# A nanobody interface on 8-oxo-dGTP diphosphatase

The surface this nanobody covers on its target, 8-oxo-dGTP diphosphatase from a gammaproteobacterium, comprises several strands, a helical stretch and neighbouring loops. Nonpolar and aromatic side chains lie there among polar and charged ones. All structures and changes in binding described here are predicted, not measured.

Target sequence: MQVVAGILQDADARYLITDRANAKSMQDFWEFPGGKLMQGESTADALSRELNEELGIRITAFEHFFSLEHDYPDIRVAIEFFLVGEWQGKPSGVEGQSLQWVSVDDLGESKLLPADQPLVEALRRR

Starting nanobody: QVQLVESGGGLVQPRGSLRLSCAASGFTSEILLISWYRQAPGKEREMVSTIHMYGDWKNYSDSVKGRFTISRDNAKNTVYLHMNSLKPEDTAVYYCNAYADGDYPWGQGTQVTVSS

A model of the two together, with the target as the first chain:
């Protein structure tokens, strides 16, 4: 099973994180927006779909940046993080979630999900 | 589904040591990360340490750096938190949390009490 997440950066070098208003667990945490791939869905299609559903945007340029993954003989488990360089529309909390634009220096003070911790370290080294 | 059980908590004197265990069971092949969190009375749950199950990456909160060490034994599906130089401020319920295939199950917690 794979999960994709988008890393949007604004003109002030801030990153978009969202709260987990509709999540089943970890509701007091923040995250980079994204979700699970559907059956037969490419990572690109999943990223585009999830960011449209959650933020109301249409992404037009993105590239792979970072992964957490492990391959077993019959299953791959992964989170794939993509830098989203271009999009159309203004991000909004389409699903009722809150949005926050946070500098890389302040991401460490954000209550991010455990899976985002190695990502933040990678973002700081950019 | 993944289940997590913490153990090893107890009462300890200041500057003492404890080793906590987080034993995972069920669909453990889905686990990529395990984290320790703690919650002191009247406070919000806070991150203590996180470990990648299949790489070299580890992280520690500033409050425990240099005193606590996280390690893993994948053959036992177990993560350890080695706590040294314990202070009364480390008194809390310690929980483990796993990232497993898009979900974040919690354990039930183990109490650590550092006498003042």
């Amino acid at each position: 099973m794979q999960v994709v997440a988008g890393i949007l950066q604004d003109a002030d070098a801030r990153y978009l994180i969202t709260d987990r208003a509709n999540a089943k667990s970890m509701q007091d945490f923040w995250e980079f927006p994204g979700g699970k791939l559907m059956q037969g869905e490419s990572t690109a299609d999943a990223l585009s779909r999830e960011l449209n559903e959650e933020l109301g945007i249409r992404i037009t340029a993105f590239e792979h940046f970072f992964s957490l993954e492990h391959d077993y003989p019959d299953i791959r488990v992964a989170i794939e993080f993509f830098l989203v360089g271009e999009w159309q529309g203004k991000p909004s909390g389409v699903e009722g979630q809150s949005l926050q634009w946070v500098s890389v220096d302040d991401l460490g003070e954000s209550k991010l999900l455990p899976a985002d911790q190695p990502l933040v370290e990678a973002l700081r080294r950019r | 589904q993944v289940q997590l059980v913490e153990s090893g908590g107890g009462l300890v004197q200041p500057r003492g040591s404890l080793r906590l265990s987080c034993a995972a069971s069920g669909f453990t092949s889905e686990i990529l990360l395990i984290s320790w969190y703690r919650q002191a009375p009247g406070k919000e749950r806070e991150m203590v340490s996180t470990i990648h199950m299949y790489g070299d990456w580890k992280n520690y909160s500033d409050s425990v750096k240099g005193r606590f060490t996280i390690s893993r034994d994948n053959a036992k599906n177990t993560v350890y938190l080695h706590m040294n130089s314990l202070k009364p401020e480390d008194t809390a319920v310690y929980y483990c949390n796993a990232y497993a295939d898009g979900d974040y199950p919690w354990g039930q917690g183990t109490q650590v009490t550092v006498s003042s």

Residues are numbered sequentially along each chain, without an antibody numbering scheme. Each variant is made from, and compared with, the best design so far, called the parent. Mutations are always in the binder.

## CDR3 and the loop around target M26

The mutation N97->Q lengthens a CDR3 side chain that rests against target M26. Versus the parent, this variant is probably a much weaker binder. No reliable model of the complex emerges. Since the amide is retained, the extra methylene may simply fit poorly here.

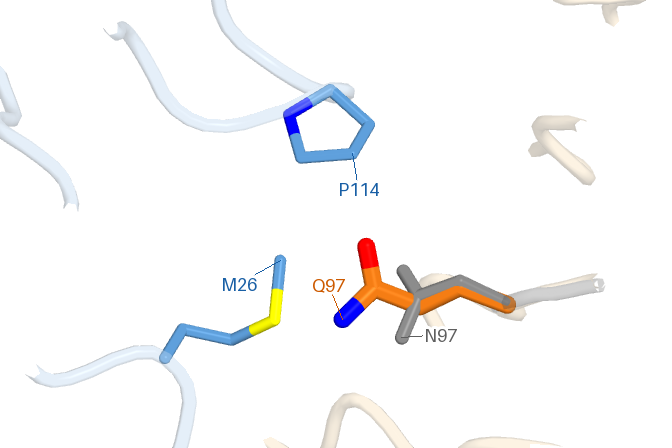
N97->Q laid onto the parent's pose near target M26 and P114, with the old side chain gray, the new one orange and target residues blue. These views use one predicted model apiece and draw its polar contacts as dashes; the description keeps to bonds found in a majority of the models.

D103->N neutralises a CDR3 residue that has no persistent target contact. The predicted consequence is greatly weakened binding, and the variant cannot be placed with confidence. The parent's contacts do not explain this, although the negative charge may matter at longer range or for the shape of the loop.

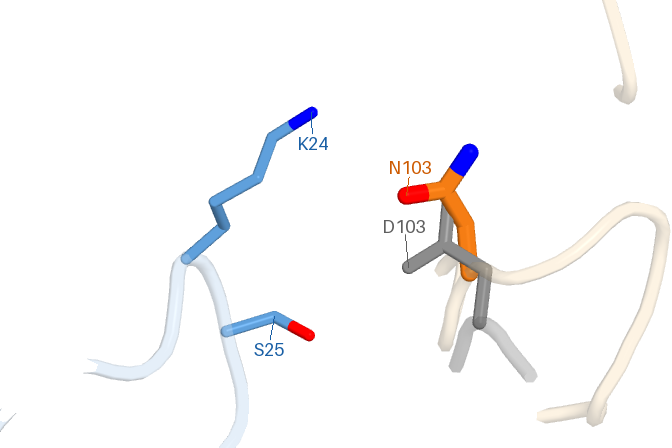
D103->N laid onto the parent's pose near target K24 and S25.

## CDR2 against the helix and strands

T50->I replaces a CDR2 threonine that hydrogen-bonds to target Q117. In this variant, modelled recognition of the target is improved over the parent. I50 lies against both P114 and Q117, suggesting that nonpolar cover of the proline ring is worth more than the hydrogen bond. Elsewhere, binder D101 gains a backbone hydrogen bond to target K36 and binder Y104 reaches A115, while binder M47 leaves Q117. I50 is carried forward.

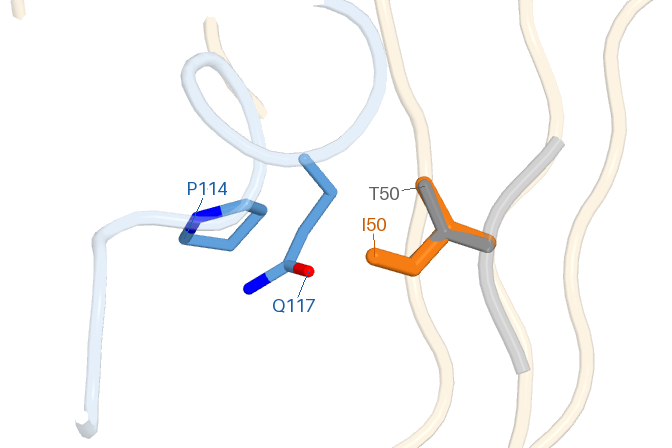
T50->I beside target P114 and Q117.

H52->K alters a CDR2 histidine that leans on target L68. Applied to this binder, it is predicted to be highly detrimental, and no dependable pose is found. A charged amine is presumably costly to bury against a leucine.

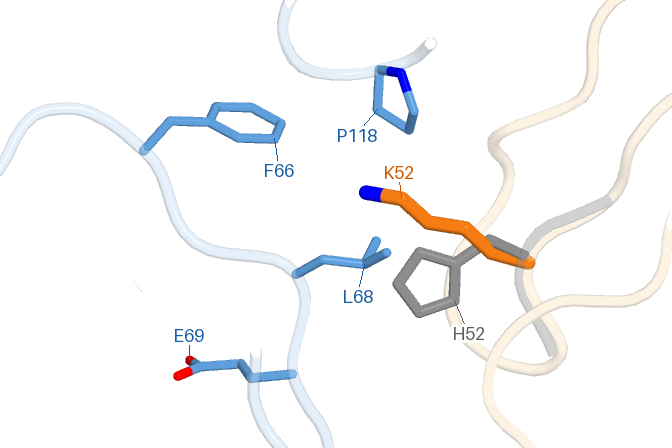
H52->K laid onto the parent's pose near target F66, L68, E69 and P118.

H52->W exchanges the same histidine, still in contact with L68, for a larger ring system. Here predicted binding improves. W52 spreads across target L68, E69, V77 and I79, a largely hydrophobic strand surface that plausibly suits an indole. CDR1 also adjusts: binder E30 meets target V77, and L32 and L33 meet I79, while S29 loses Y72 and L32 loses E69. This variant becomes the parent.

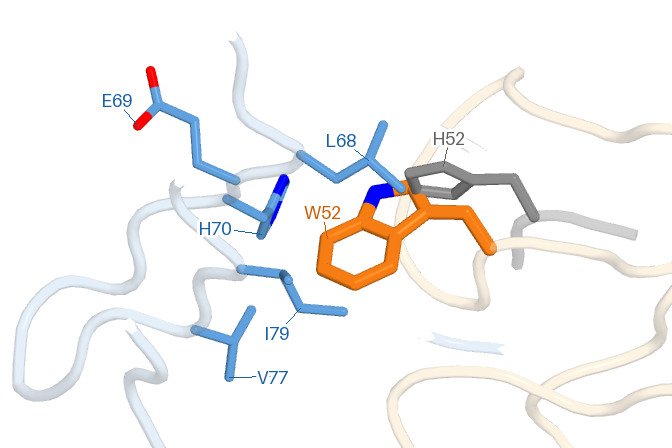
H52->W beside target L68, E69, H70, V77 and I79.

## The CDR loops across the strand surface

One variant combines L32->F in CDR1 with N97->E and D101->R in CDR3. Binder L32 touches target M1, V77 and I79, whereas N97 only grazes M26 and P114, and D101 only grazes M1 and K36. The variant is probably a far weaker binder than the parent, and it yields no trustworthy complex. Crowding by phenylalanine, a longer side chain at 97 and an arginine near K36 are all possible causes, but they cannot be separated.

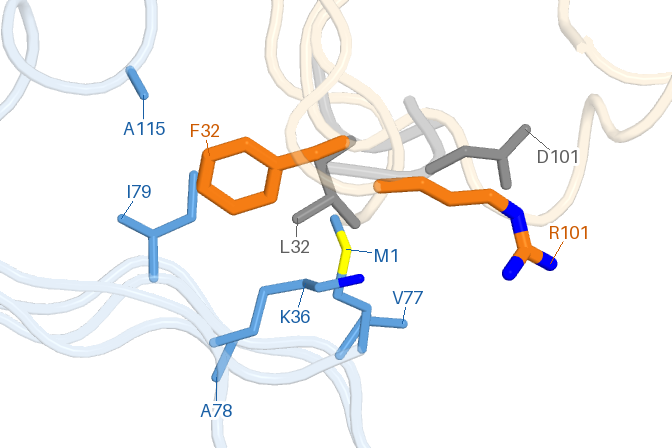
L32->F and D101->R laid onto the parent's pose near target M1, K36, V77, A78, I79 and A115.

W52->L, K58->T and D103->E are made together. Binder W52 covers target L68, E69, V77 and I79, K58 in CDR2 has no stable contact, and D103 in this parent hydrogen-bonds to target S25. The computed consequence is strengthened binding. L52 keeps only L68, T58 makes no stable contact either, and E103 forms a salt bridge with target K36. In CDR1, S29 and I31 engage target Y72 and L32 meets L68, while the recently gained contacts with V77 and I79 lapse. The longer acid and the resettled CDR1 could both help, but no single mutation can be credited. All three are retained.

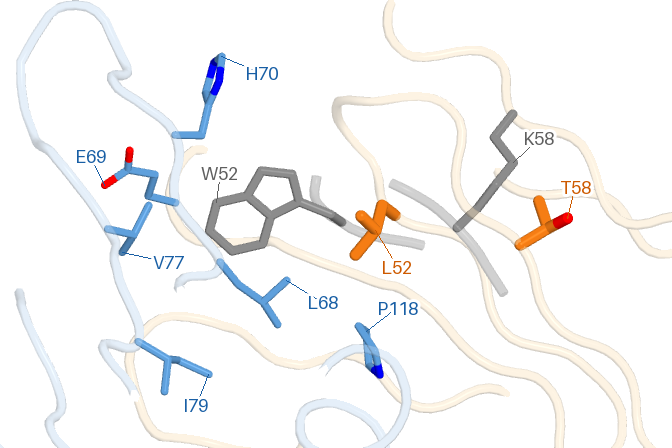
W52->L and K58->T beside target L68, E69, H70, V77, I79 and P118.

Y104->R removes a CDR3 ring that sits against target M26, L113, P114 and A115. Predicted recognition of the target is much poorer than in the parent, with no credible pose. A flexible, charged side chain is probably a poor substitute for an aromatic face in this nonpolar hollow.

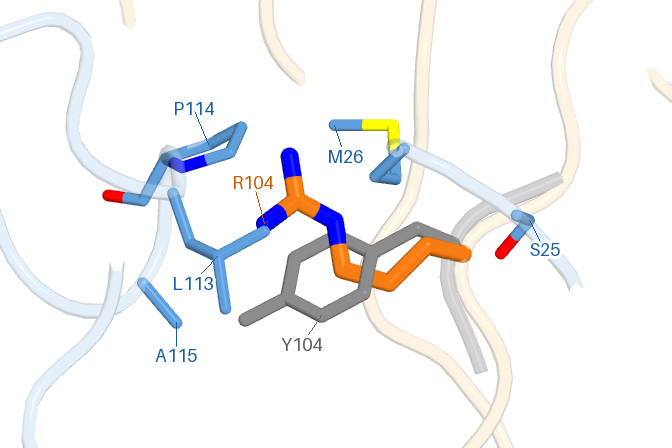
Y104->R laid onto the parent's pose near target S25, M26, L113, P114 and A115.

Another variant carries I31->K, D101->I and G102->D. In the parent, binder I31 makes a backbone hydrogen bond with target Y72, D101 bonds to the backbone of M1 and touches M1 and V77, and G102 brushes K36. The combination is predicted to be strongly detrimental, and its placement is uncertain. New charges at 31 and 102 might disturb the loops, though no mutation is isolated.

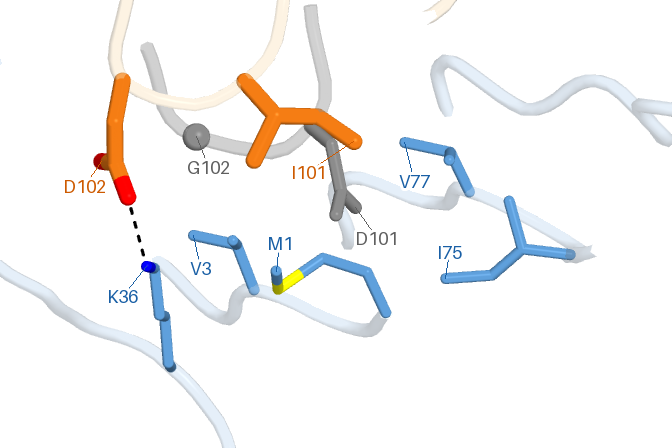
D101->I and G102->D near target M1, V3, K36, I75 and V77.

G102->A alone adds a methyl group to the glycine that brushes target K36. Modelled binding is essentially unaffected. A102 makes firmer contact with K36, but the E103 salt bridge, the D101 bond to M1 and the L32 contact with H70 disappear. Gains and losses may cancel, and the parent is kept.

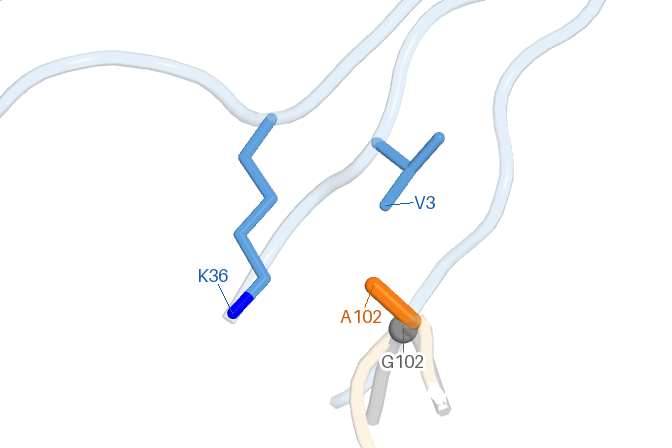
G102->A beside target V3 and K36.

## Around target H70, Y72 and M1

E30->D and L32->V shorten CDR1 side chains, and I50->T accompanies them. Binder E30 lightly contacts target Y72 and V77, L32 spans L68, E69, H70 and V77, and I50 covers P114 and Q117. Against the parent, this variant is expected to bind far more weakly. D30 has no lasting contact, V32 reaches only L68, and T50 returns to its hydrogen bond with Q117. The polar links from D101 to M1 and from E103 to K36 also go. Reversing a favourable mutation probably contributes, and the reduced reach at 32 may add to the loss.

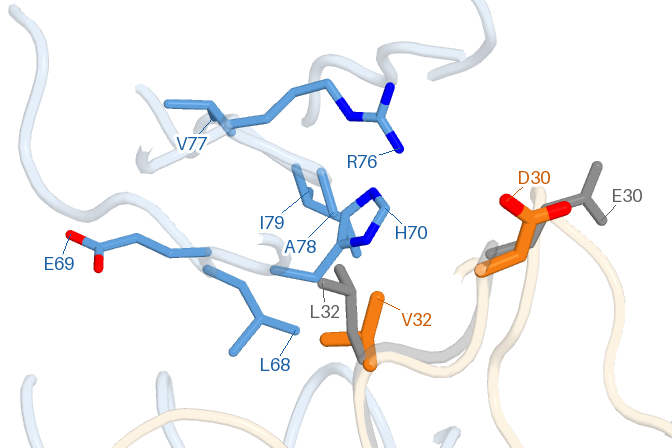
L32->V and E30->D beside target L68, E69, H70, R76, V77, A78 and I79.

Y54->Q replaces a CDR2 ring lying on target H70 and Y72. The predicted consequence is roughly preserved binding. Q54 keeps H70 and hydrogen-bonds to the backbone of target D71, which may offset the lost aromatic contact. CDR1 gains contacts with target Y72, M1 and A78, while CDR3 loses its polar links to M1 and K36 and the Y104 contact with A115. The mutation is not carried forward.

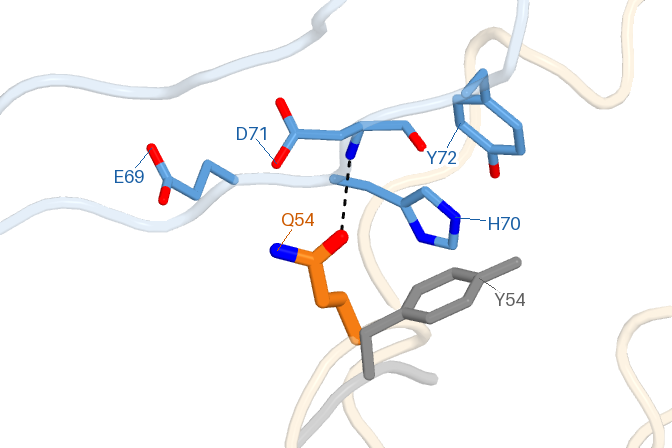
Y54->Q beside target E69, H70, D71 and Y72.

L52->V, D101->I and G102->Q change the residues that, respectively, contact target L68, bond to M1 while touching V77, and brush K36. Computed recognition is about equal to that of the parent, which is retained. V52 only skims L68 and P118, but I101 nestles against M1, V3 and V77, and Q102 meets M1. Several CDR1 contacts also shift. New nonpolar contact at 101 may compensate for less at 52. Isoleucine at 101 is thus tolerable in this setting, which points to I31->K or G102->D as the likelier liability in the earlier combination.

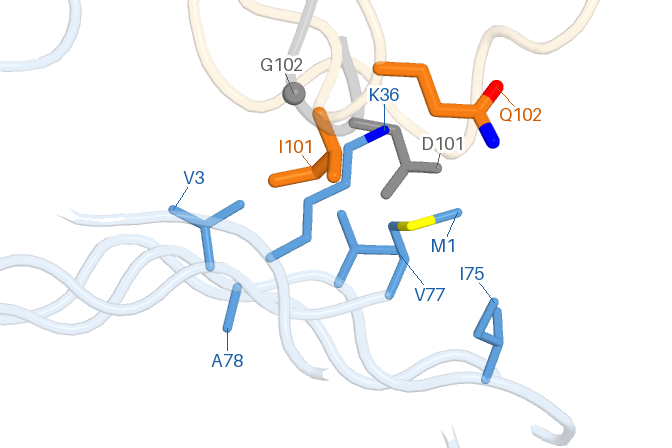
D101->I and G102->Q beside target M1, V3, K36, I75, V77 and A78.

## The hydrophobic patch around target A115

L33->G, Y99->F and Y104->F all involve neighbours of target A115. Binder L33 in CDR1 also touches P114, Y99 in CDR3 touches I79, and Y104 touches M26, L113 and P114. Together the mutations are predicted to be very detrimental, and no convincing complex is obtained. Glycine could leave a cavity and loosen CDR1, but the missing tyrosine hydroxyls may also matter.

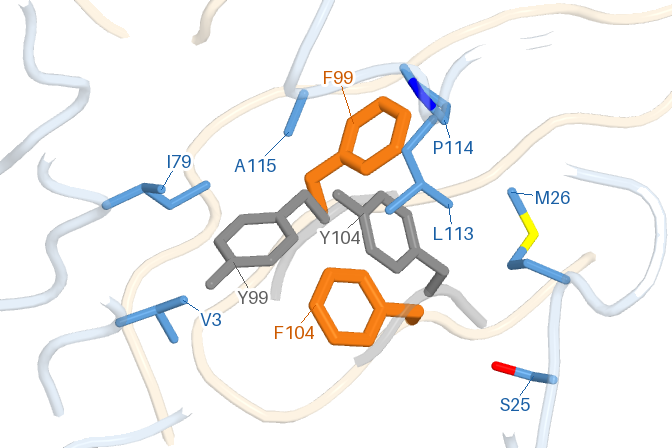
Y104->F and Y99->F laid onto the parent's pose near target V3, S25, M26, I79, L113, P114 and A115.

Y99->M on its own replaces the ring that bridges target I79 and A115. Predicted binding suffers greatly. M99 retains I79 but loses A115. New contacts elsewhere with target Y72 and A78 come with losses at H70, M1 and F29. Hydrophobicity alone seems insufficient here, perhaps because methionine lacks the breadth and rigidity of tyrosine.

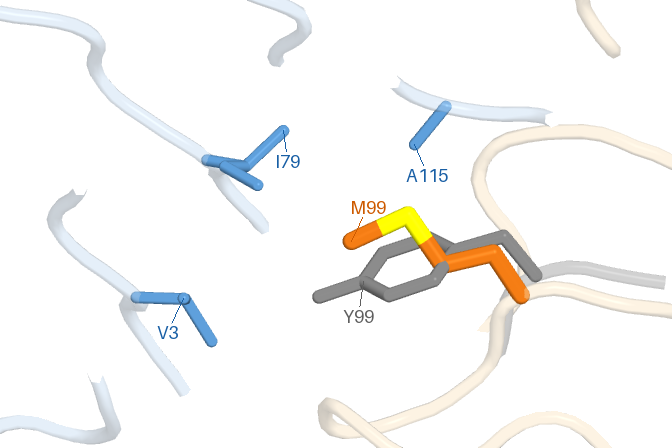
Y99->M beside target V3, I79 and A115.

## The interface as a whole

The best design overall differs from the start by T50->I, H52->L, K58->T and D103->E. It is predicted to bind far better, and its interface is modelled with confidence.

Final nanobody: QVQLVESGGGLVQPRGSLRLSCAASGFTSEILLISWYRQAPGKEREMVSIILMYGDWTNYSDSVKGRFTISRDNAKNTVYLHMNSLKPEDTAVYYCNAYADGEYPWGQGTQVTVSS

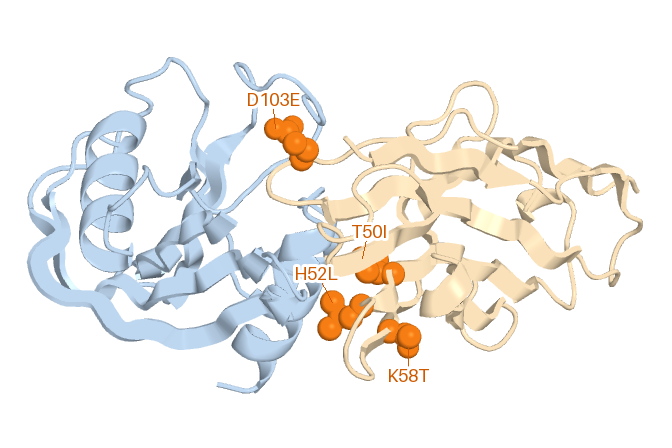
The whole final complex, with the target pale blue, the binder pale orange and side chains that differ from the start as orange spheres.

The predictions favour close nonpolar cover of two adjoining target patches. Around P114 and A115, they favour isoleucine at binder position 50 and tyrosines at 99 and 104, with L33 alongside. Binder Y37, W57 and W106 extend this surface, and W57 hydrogen-bonds to target E121, although none of these three is varied. On the strand patch around L68 and V77, they favour a hydrophobic residue at 52, such as leucine or tryptophan, and probably the full reach of leucine at 32.

Near target K36, an acid at binder position 103 appears preferable, although its salt bridge can lapse without a net predicted cost. Positions 54, 101 and 102 accept some substitutions without evident gain. The changes to avoid, on these predictions, are positive charge at 52 or 104, methionine at 99, lengthening N97 and neutralising the acid at 103.